# Mutational analysis of a nanobody designed against a Kocuria polyketide cyclase

The target is a polyketide cyclase from Kocuria.

Target sequence: MTAQPTGRLDPAGHLVLSRTLPAPLEELWAAVTDPGRLGRWYGTWSGDPSSGRVGVLMTAEGADRPEPVLLRRCAPPRHLAVTLGTTADAWRVDLDLEDGDGTTVVRLTHRYPAAGDLDSVGPGWEYYLDRMVAAESGRDPDELDFARDYHPAMAQYYRALADELHARG

Starting nanobody (VHH), numbered sequentially along the chain: QVQLQESGGGLVQAGGSLRLSCAASGTIDDINATGWYRQAPGKERELVAGISFIGRRNYADSVKSRFTISRDNAKNTVYLQMNSLKPEDTAVYYCAARDYGERRPSYWGQGTQVTVSS

This is the structural model for those sequences.
Amino acid sequence: MTAQPTGRLDPAGHLVLSRTLPAPLEELWAAVTDPGRLGRWYGTWSGDPSSGRVGVLMTAEGADRPEPVLLRRCAPPRHLAVTLGTTADAWRVDLDLEDGDGTTVVRLTHRYPAAGDLDSVGPGWEYYLDRMVAAESGRDPDELDFARDYHPAMAQYYRALADELHARG
Amino acid sequence: QVQLQESGGGLVQAGGSLRLSCAASGTIDDINATGWYRQAPGKERELVAGISFIGRRNYADSVKSRFTISRDNAKNTVYLQMNSLKPEDTAVYYCAARDYGERRPSYWGQGTQVTVSS
Repeated sequence: MTAQPTGRLDPAGHLVLSRTLPAPLEELWAAVTDPGRLGRWYGTWSGDPSSGRVGVLMTAEGADRPEPVLLRRCAPPRHLAVTLGTTADAWRVDLDLEDGDGTTVVRLTHRYPAAGDLDSVGPGWEYYLDRMVAAESGRDPDELDFARDYHPAMAQYYRALADELHARG
Repeated sequence: QVQLQESGGGLVQAGGSLRLSCAASGTIDDINATGWYRQAPGKERELVAGISFIGRRNYADSVKSRFTISRDNAKNTVYLQMNSLKPEDTAVYYCAARDYGERRPSYWGQGTQVTVSS
């Protein structure tokens, strides 16, 4: 039951996390884009995607109102690029799905994270991606315990990534 | 179990800046989200800025682009950088924290006064 950190920095300084699931590409695309499916592990979305903007309710974080999500690009069934929020410090996040031999890799890229945020951002994405894996494997995502297994448990790993990012200059 | 202590308030001229700090003590590993609220005389307390447990920021419309919330987990401290202050920002500012999964703050600081003169 002990989660292990998986995030890494790419050459451009983005935080990248991946999960490999034994499921078809279209099933994982639905897990990321269907309101009911996304709501099992991340948050329920509503609104009209053709407007370029939806609202996502983050119930696992105790949110009581939807947060705006801007849709930068959607290329089914492989690529979704979003901005989580509307302020200058809003997060830019890409999801990419790739076929493997009987599996699908879901890759999350958090673009240009602030180094000082990594010790919270990293464990947060580990948690939500593990919730996705649980939901898509028939397990209960709410059995995951953020405080026990993610933060502060993974904070030292992500502070090391923050030091590396800072050193790149 | 968590105690919050604000500092950094004071009197400032319109257009100026202040930086508020909120030091947390006690069982801080149980805190998921922190935020700043404010209350002007005769008004309801309102959320100004928050950081979720994964670090995502949110802001009231009235302060977007002028205020910035940040957190230093190593120091158990949350900051509110307030720029381009207006007389309408005059209020007592409170630091607040939520337990994991809670929708409303369980812990409140005593508050620090911010007064913006014209």

All structures and effects on binding described here are computed rather than measured.

## 1. N32V

The CDR1 mutation N32V is predicted to weaken binding relative to the starting design. N32 has no consistent partner on the target, and the valine variant cannot be placed reliably, so the contacts do not explain the loss. The starting sequence remains the working design.

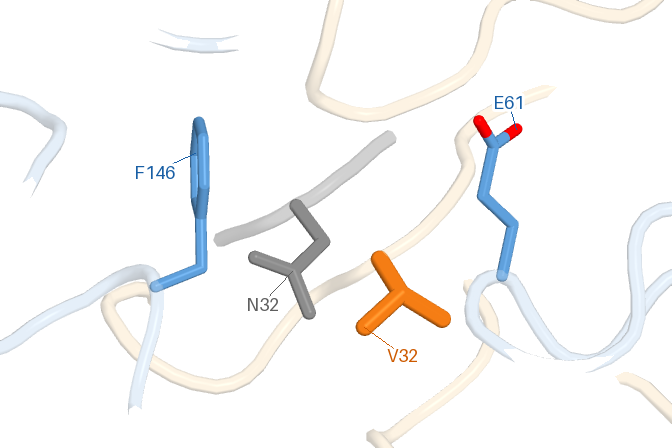
N32V near target E61 and F146, with the old side chain in gray, the new one in orange and target residues in blue. Dashes in these pictures mark polar contacts in a single prediction; the description keeps to bonds found in a majority of the models.

## 2. Y100W

Y100W, in CDR3, improves predicted binding and is carried forward. The tyrosine hydrogen-bonds to target Y127 and rests against target F146. Tryptophan keeps the F146 contact but gives up the hydrogen bond, and binder Y59 stops packing against target D89. The broader indole ring may cover this aromatic patch well enough to outweigh those losses.

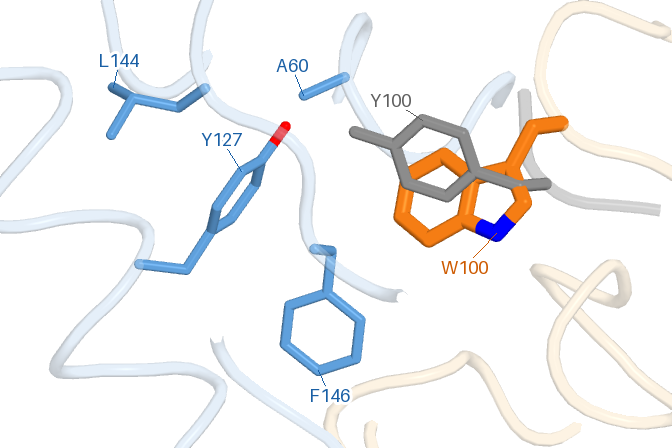
Y100W with target A60, Y127, L144 and F146.

## 3. R98F

With R98F in CDR3, the design ranks far worse than the working design, and R98 is retained. The arginine donates a hydrogen bond to the backbone of target E61 and lies against target G62. The variant has no dependable modelled arrangement, so its contacts are unknown. A phenyl ring cannot donate that hydrogen bond, which plausibly contributes to the loss.

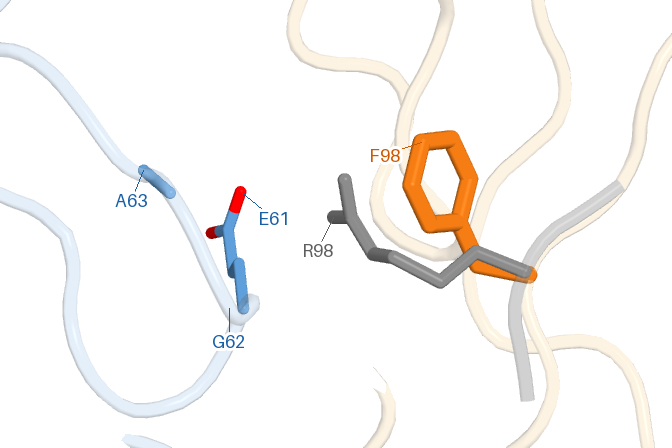
R98F, superimposed on the earlier design's pose, with target E61, G62 and A63.

## 4. R57G

R57G, in CDR2, is predicted to be strongly deleterious and is discarded. R57 lies against target D89 and forms salt bridges with target D89 and D117, whereas the placement of the glycine variant is uncertain. Removing the positive charge from this acidic pair is a likely cause, and the added backbone flexibility may also matter.

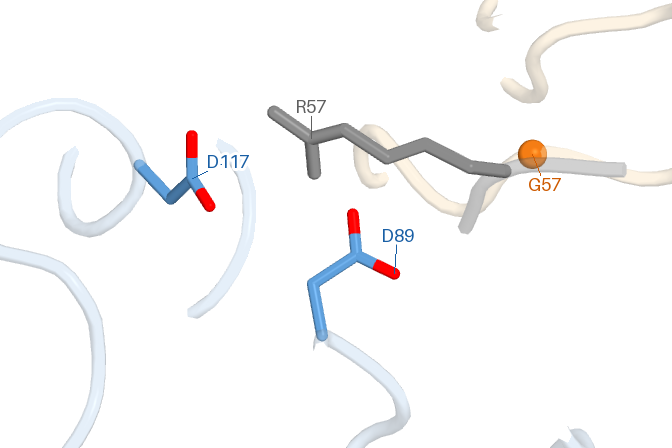
R57G with target D89 and D117.

## 5. G55A

The design carrying G55A in CDR2 is predicted to bind much more tightly and becomes the working design. Glycine only grazes target W91 and S120, while alanine sits against target D117. The added methyl group probably fills a small gap at the interface. Because alanine permits fewer backbone conformations than glycine, it may also steady the loop.

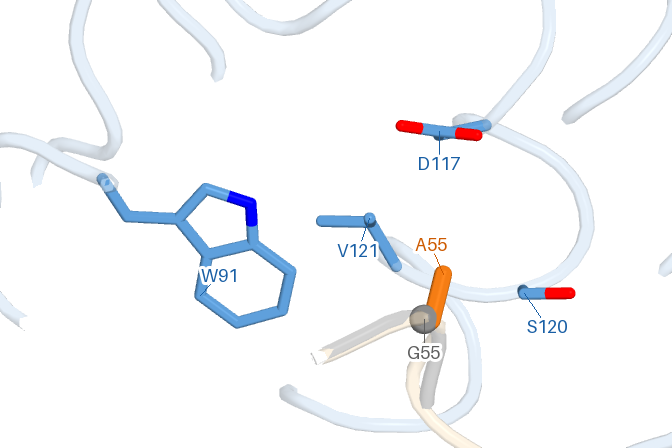
G55A with target W91, D117, S120 and V121.

## 6. R103K

Predicted binding is essentially unchanged by R103K in CDR3, and the working design keeps arginine. R103 hydrogen-bonds to the backbone of target A63, while lysine preserves the charge but finds no lasting partner. That hydrogen bond therefore appears to contribute little, perhaps because water can readily replace it.

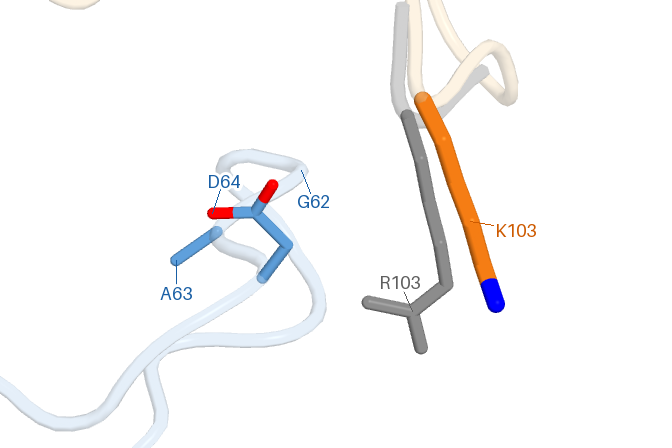
R103K with target G62, A63 and D64.

## 7. I54M

I54M, in CDR2, is predicted to be beneficial and is adopted. Both side chains nestle among target W91, G124, W125 and Y128, and the hydrogen bond from binder S52 to target E61 is lost with the mutation. The contacts alone thus do not account for the gain. Methionine is longer and more flexible than the β-branched isoleucine and may conform better to this largely aromatic pocket.

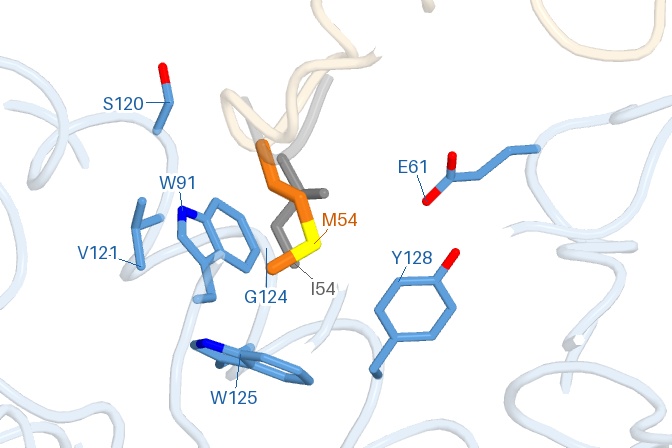
I54M with target E61, W91, S120, V121, G124, W125 and Y128.

## 8. E102R

The CDR3 charge reversal E102R is predicted to be neutral and is not carried forward. Glutamate and arginine alike make only glancing contact with target E61 and G62. A positive charge might seem suited to the acidic surface, but this position is apparently too peripheral to exploit it.

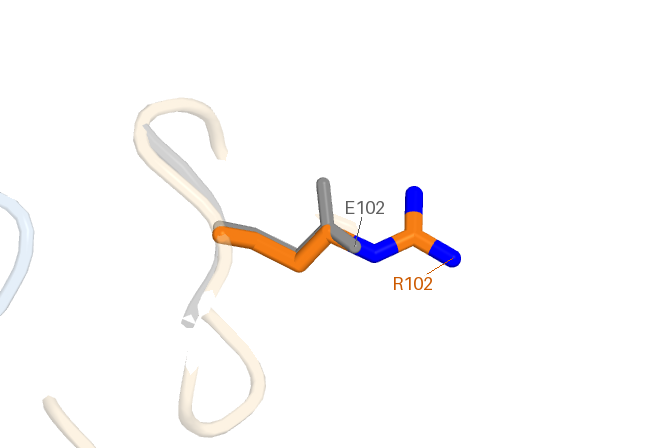
E102R, with no target residue near enough to be drawn.

## 9. N32V

N32V, now made in a working design containing I54M+G55A+Y100W, ranks better and is kept. In this background N32 hydrogen-bonds to the backbone of target E61, and valine replaces that bond with packing against the same residue. The identical mutation is predicted to be harmful in the starting sequence. The intervening mutations may have shifted how CDR1 meets the target, although no design shows which of them is responsible.

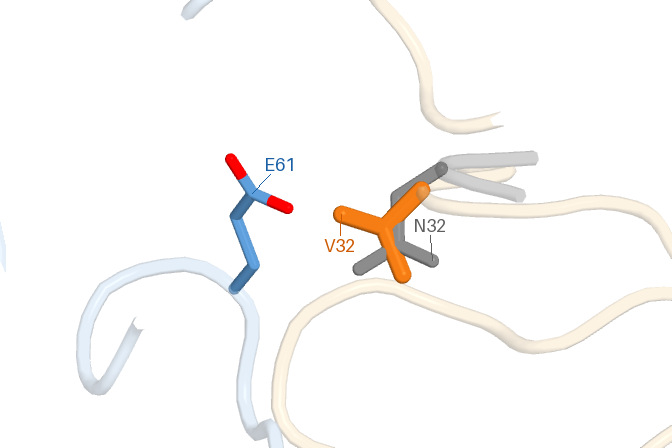
N32V with target E61.

## 10. S52E

Predicted binding is greatly reduced by S52E in CDR2, so serine stays. S52 makes only slight contact with target E61 in the working design, and glutamate places a negative charge beside that carboxylate. Binder R56 loses its salt bridge to E61 and gains packing and a backbone hydrogen bond with target L84, while binder Y59 loses its hydrogen bond to target D89. Charge repulsion probably disturbs the surrounding polar network.

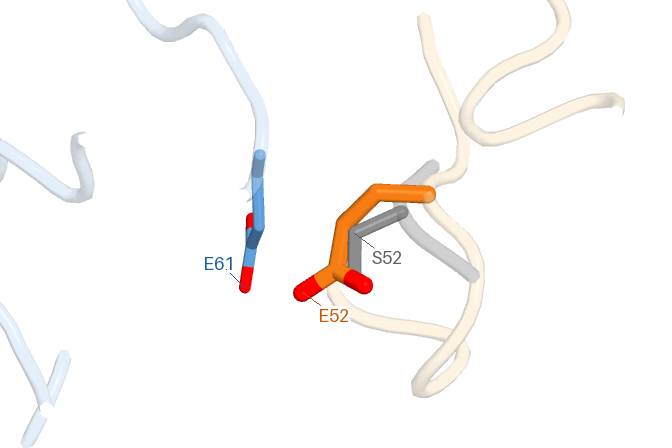
S52E with target E61.

## 11. D29S

D29S, in CDR1, is predicted to be harmless but offers no gain, and the working design is unchanged. Aspartate and serine each merely brush target A147. The negative charge seems to matter little at this edge of the interface.

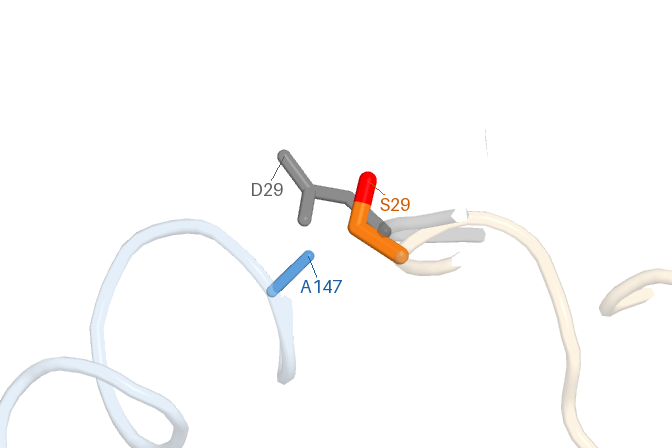
D29S with target A147.

## 12. W100L

The W100L design is predicted to bind much more weakly, and tryptophan is retained in CDR3. W100 by now lies against both target Y127 and F146, whereas leucine leaves them and only skims target A60. Binder V32 also loses its contact with target E61, although binder R56 gains packing against target E67. Together with design 2, this suggests that the patch favors a large aromatic surface, which a smaller aliphatic side chain cannot supply.

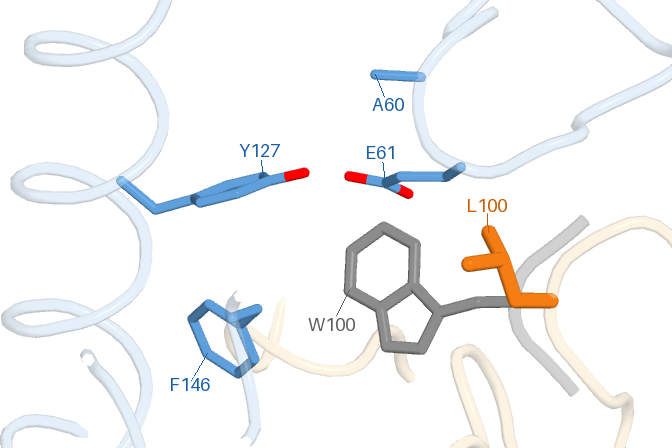
W100L with target A60, E61, Y127 and F146.

## 13. R57P

R57P, in CDR2, ranks far worse and is not adopted. Proline still touches target D89 but cannot form the arginine's salt bridges to target D89 and D117. Binder R56 also loses its salt bridge to target E61, while binder N58 gains contact with target E67. Flexible glycine and rigid proline both fare poorly here, which points to the missing charge as a shared cause, though either could also distort the loop.

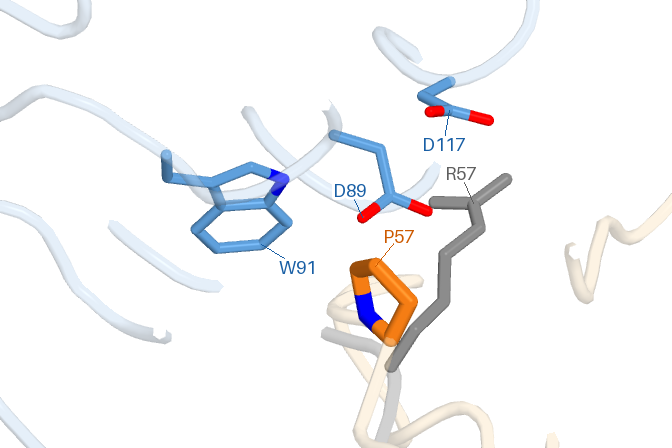
R57P with target D89, W91 and D117.

## 14. R56I

The CDR2 mutation R56I is predicted to be very harmful, and R56 is kept. Arginine runs alongside target M58 and W91 and forms salt bridges with target E61 and E67. Isoleucine preserves only the W91 contact. The site appears to suit a side chain that combines a long nonpolar stem with a positively charged tip.

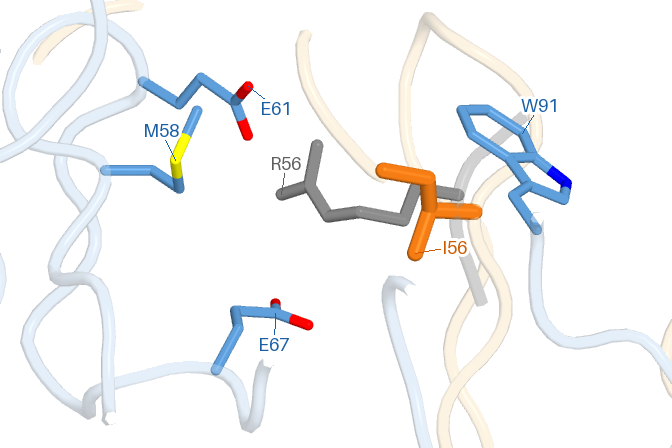
R56I with target M58, E61, E67 and W91.

## 15. F53Y

F53Y, in CDR2, sharply reduces predicted binding and is discarded. Phenylalanine is surrounded by target E61, Y127, Y128 and F146. Tyrosine adds hydrogen bonds to E61 and Y128 but loses the Y127 contact, and binder R56 gains packing against target E67. Accommodating the hydroxyl may displace the ring, and the new bonds may not repay the cost of removing a polar group from water.

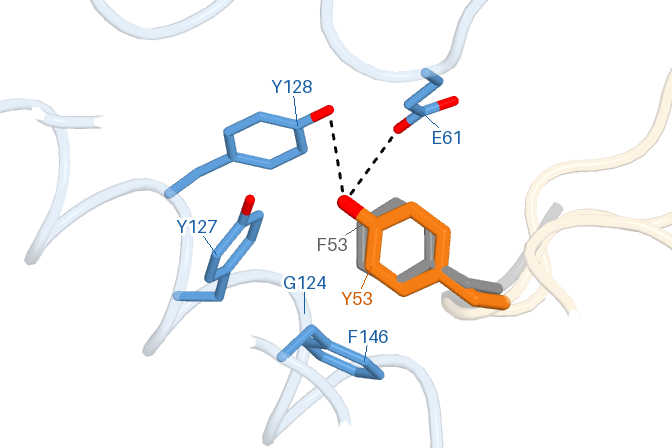
F53Y with target E61, G124, Y127, Y128 and F146.

## Final design

The best design is N32V+I54M+G55A+Y100W. It is predicted to bind much more tightly than the starting nanobody, and its interface is modelled with confidence.

Final sequence: QVQLQESGGGLVQAGGSLRLSCAASGTIDDIVATGWYRQAPGKERELVAGISFMARRNYADSVKSRFTISRDNAKNTVYLQMNSLKPEDTAVYYCAARDWGERRPSYWGQGTQVTVSS

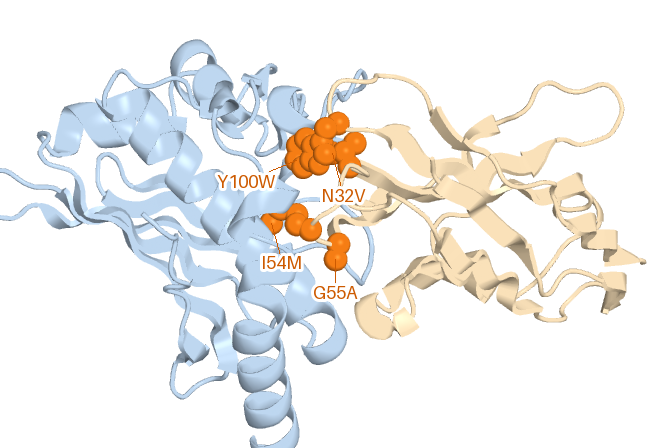
The final complex, with the target in pale blue, the binder in pale orange and the side chains that differ from the start as orange spheres.

## What the predictions favor

The predictions favor an interface centered on binder CDR2, with nonpolar side chains facing the target's aromatic residues. Phenylalanine is preferred at position 53, methionine at 54 in the pocket lined by target W91, W125 and Y128, and alanine at 55 against target D117. Next to these, binder R56 pairs with target E61 and E67, and binder R57 with target D89 and D117.

In CDR3, the predictions favor a large aromatic residue at position 100, against target Y127 and F146, and arginine at 98, which reaches the backbone of target E61. Valine at CDR1 position 32 helps only in the already mutated background. Binder Y59, K64, R71 and N73 add modelled hydrogen bonds whose importance is untested, while positions 29, 102 and 103 tolerate the mutations tried.

The changes to avoid in the binder are a negative charge at position 52 beside target E61, loss of arginine at 56, 57 or 98, a smaller aliphatic residue at 100, and a hydroxyl on the ring at 53. At the target's aromatic surfaces, close nonpolar fit appears to count for more in predicted binding than additional hydrogen bonds.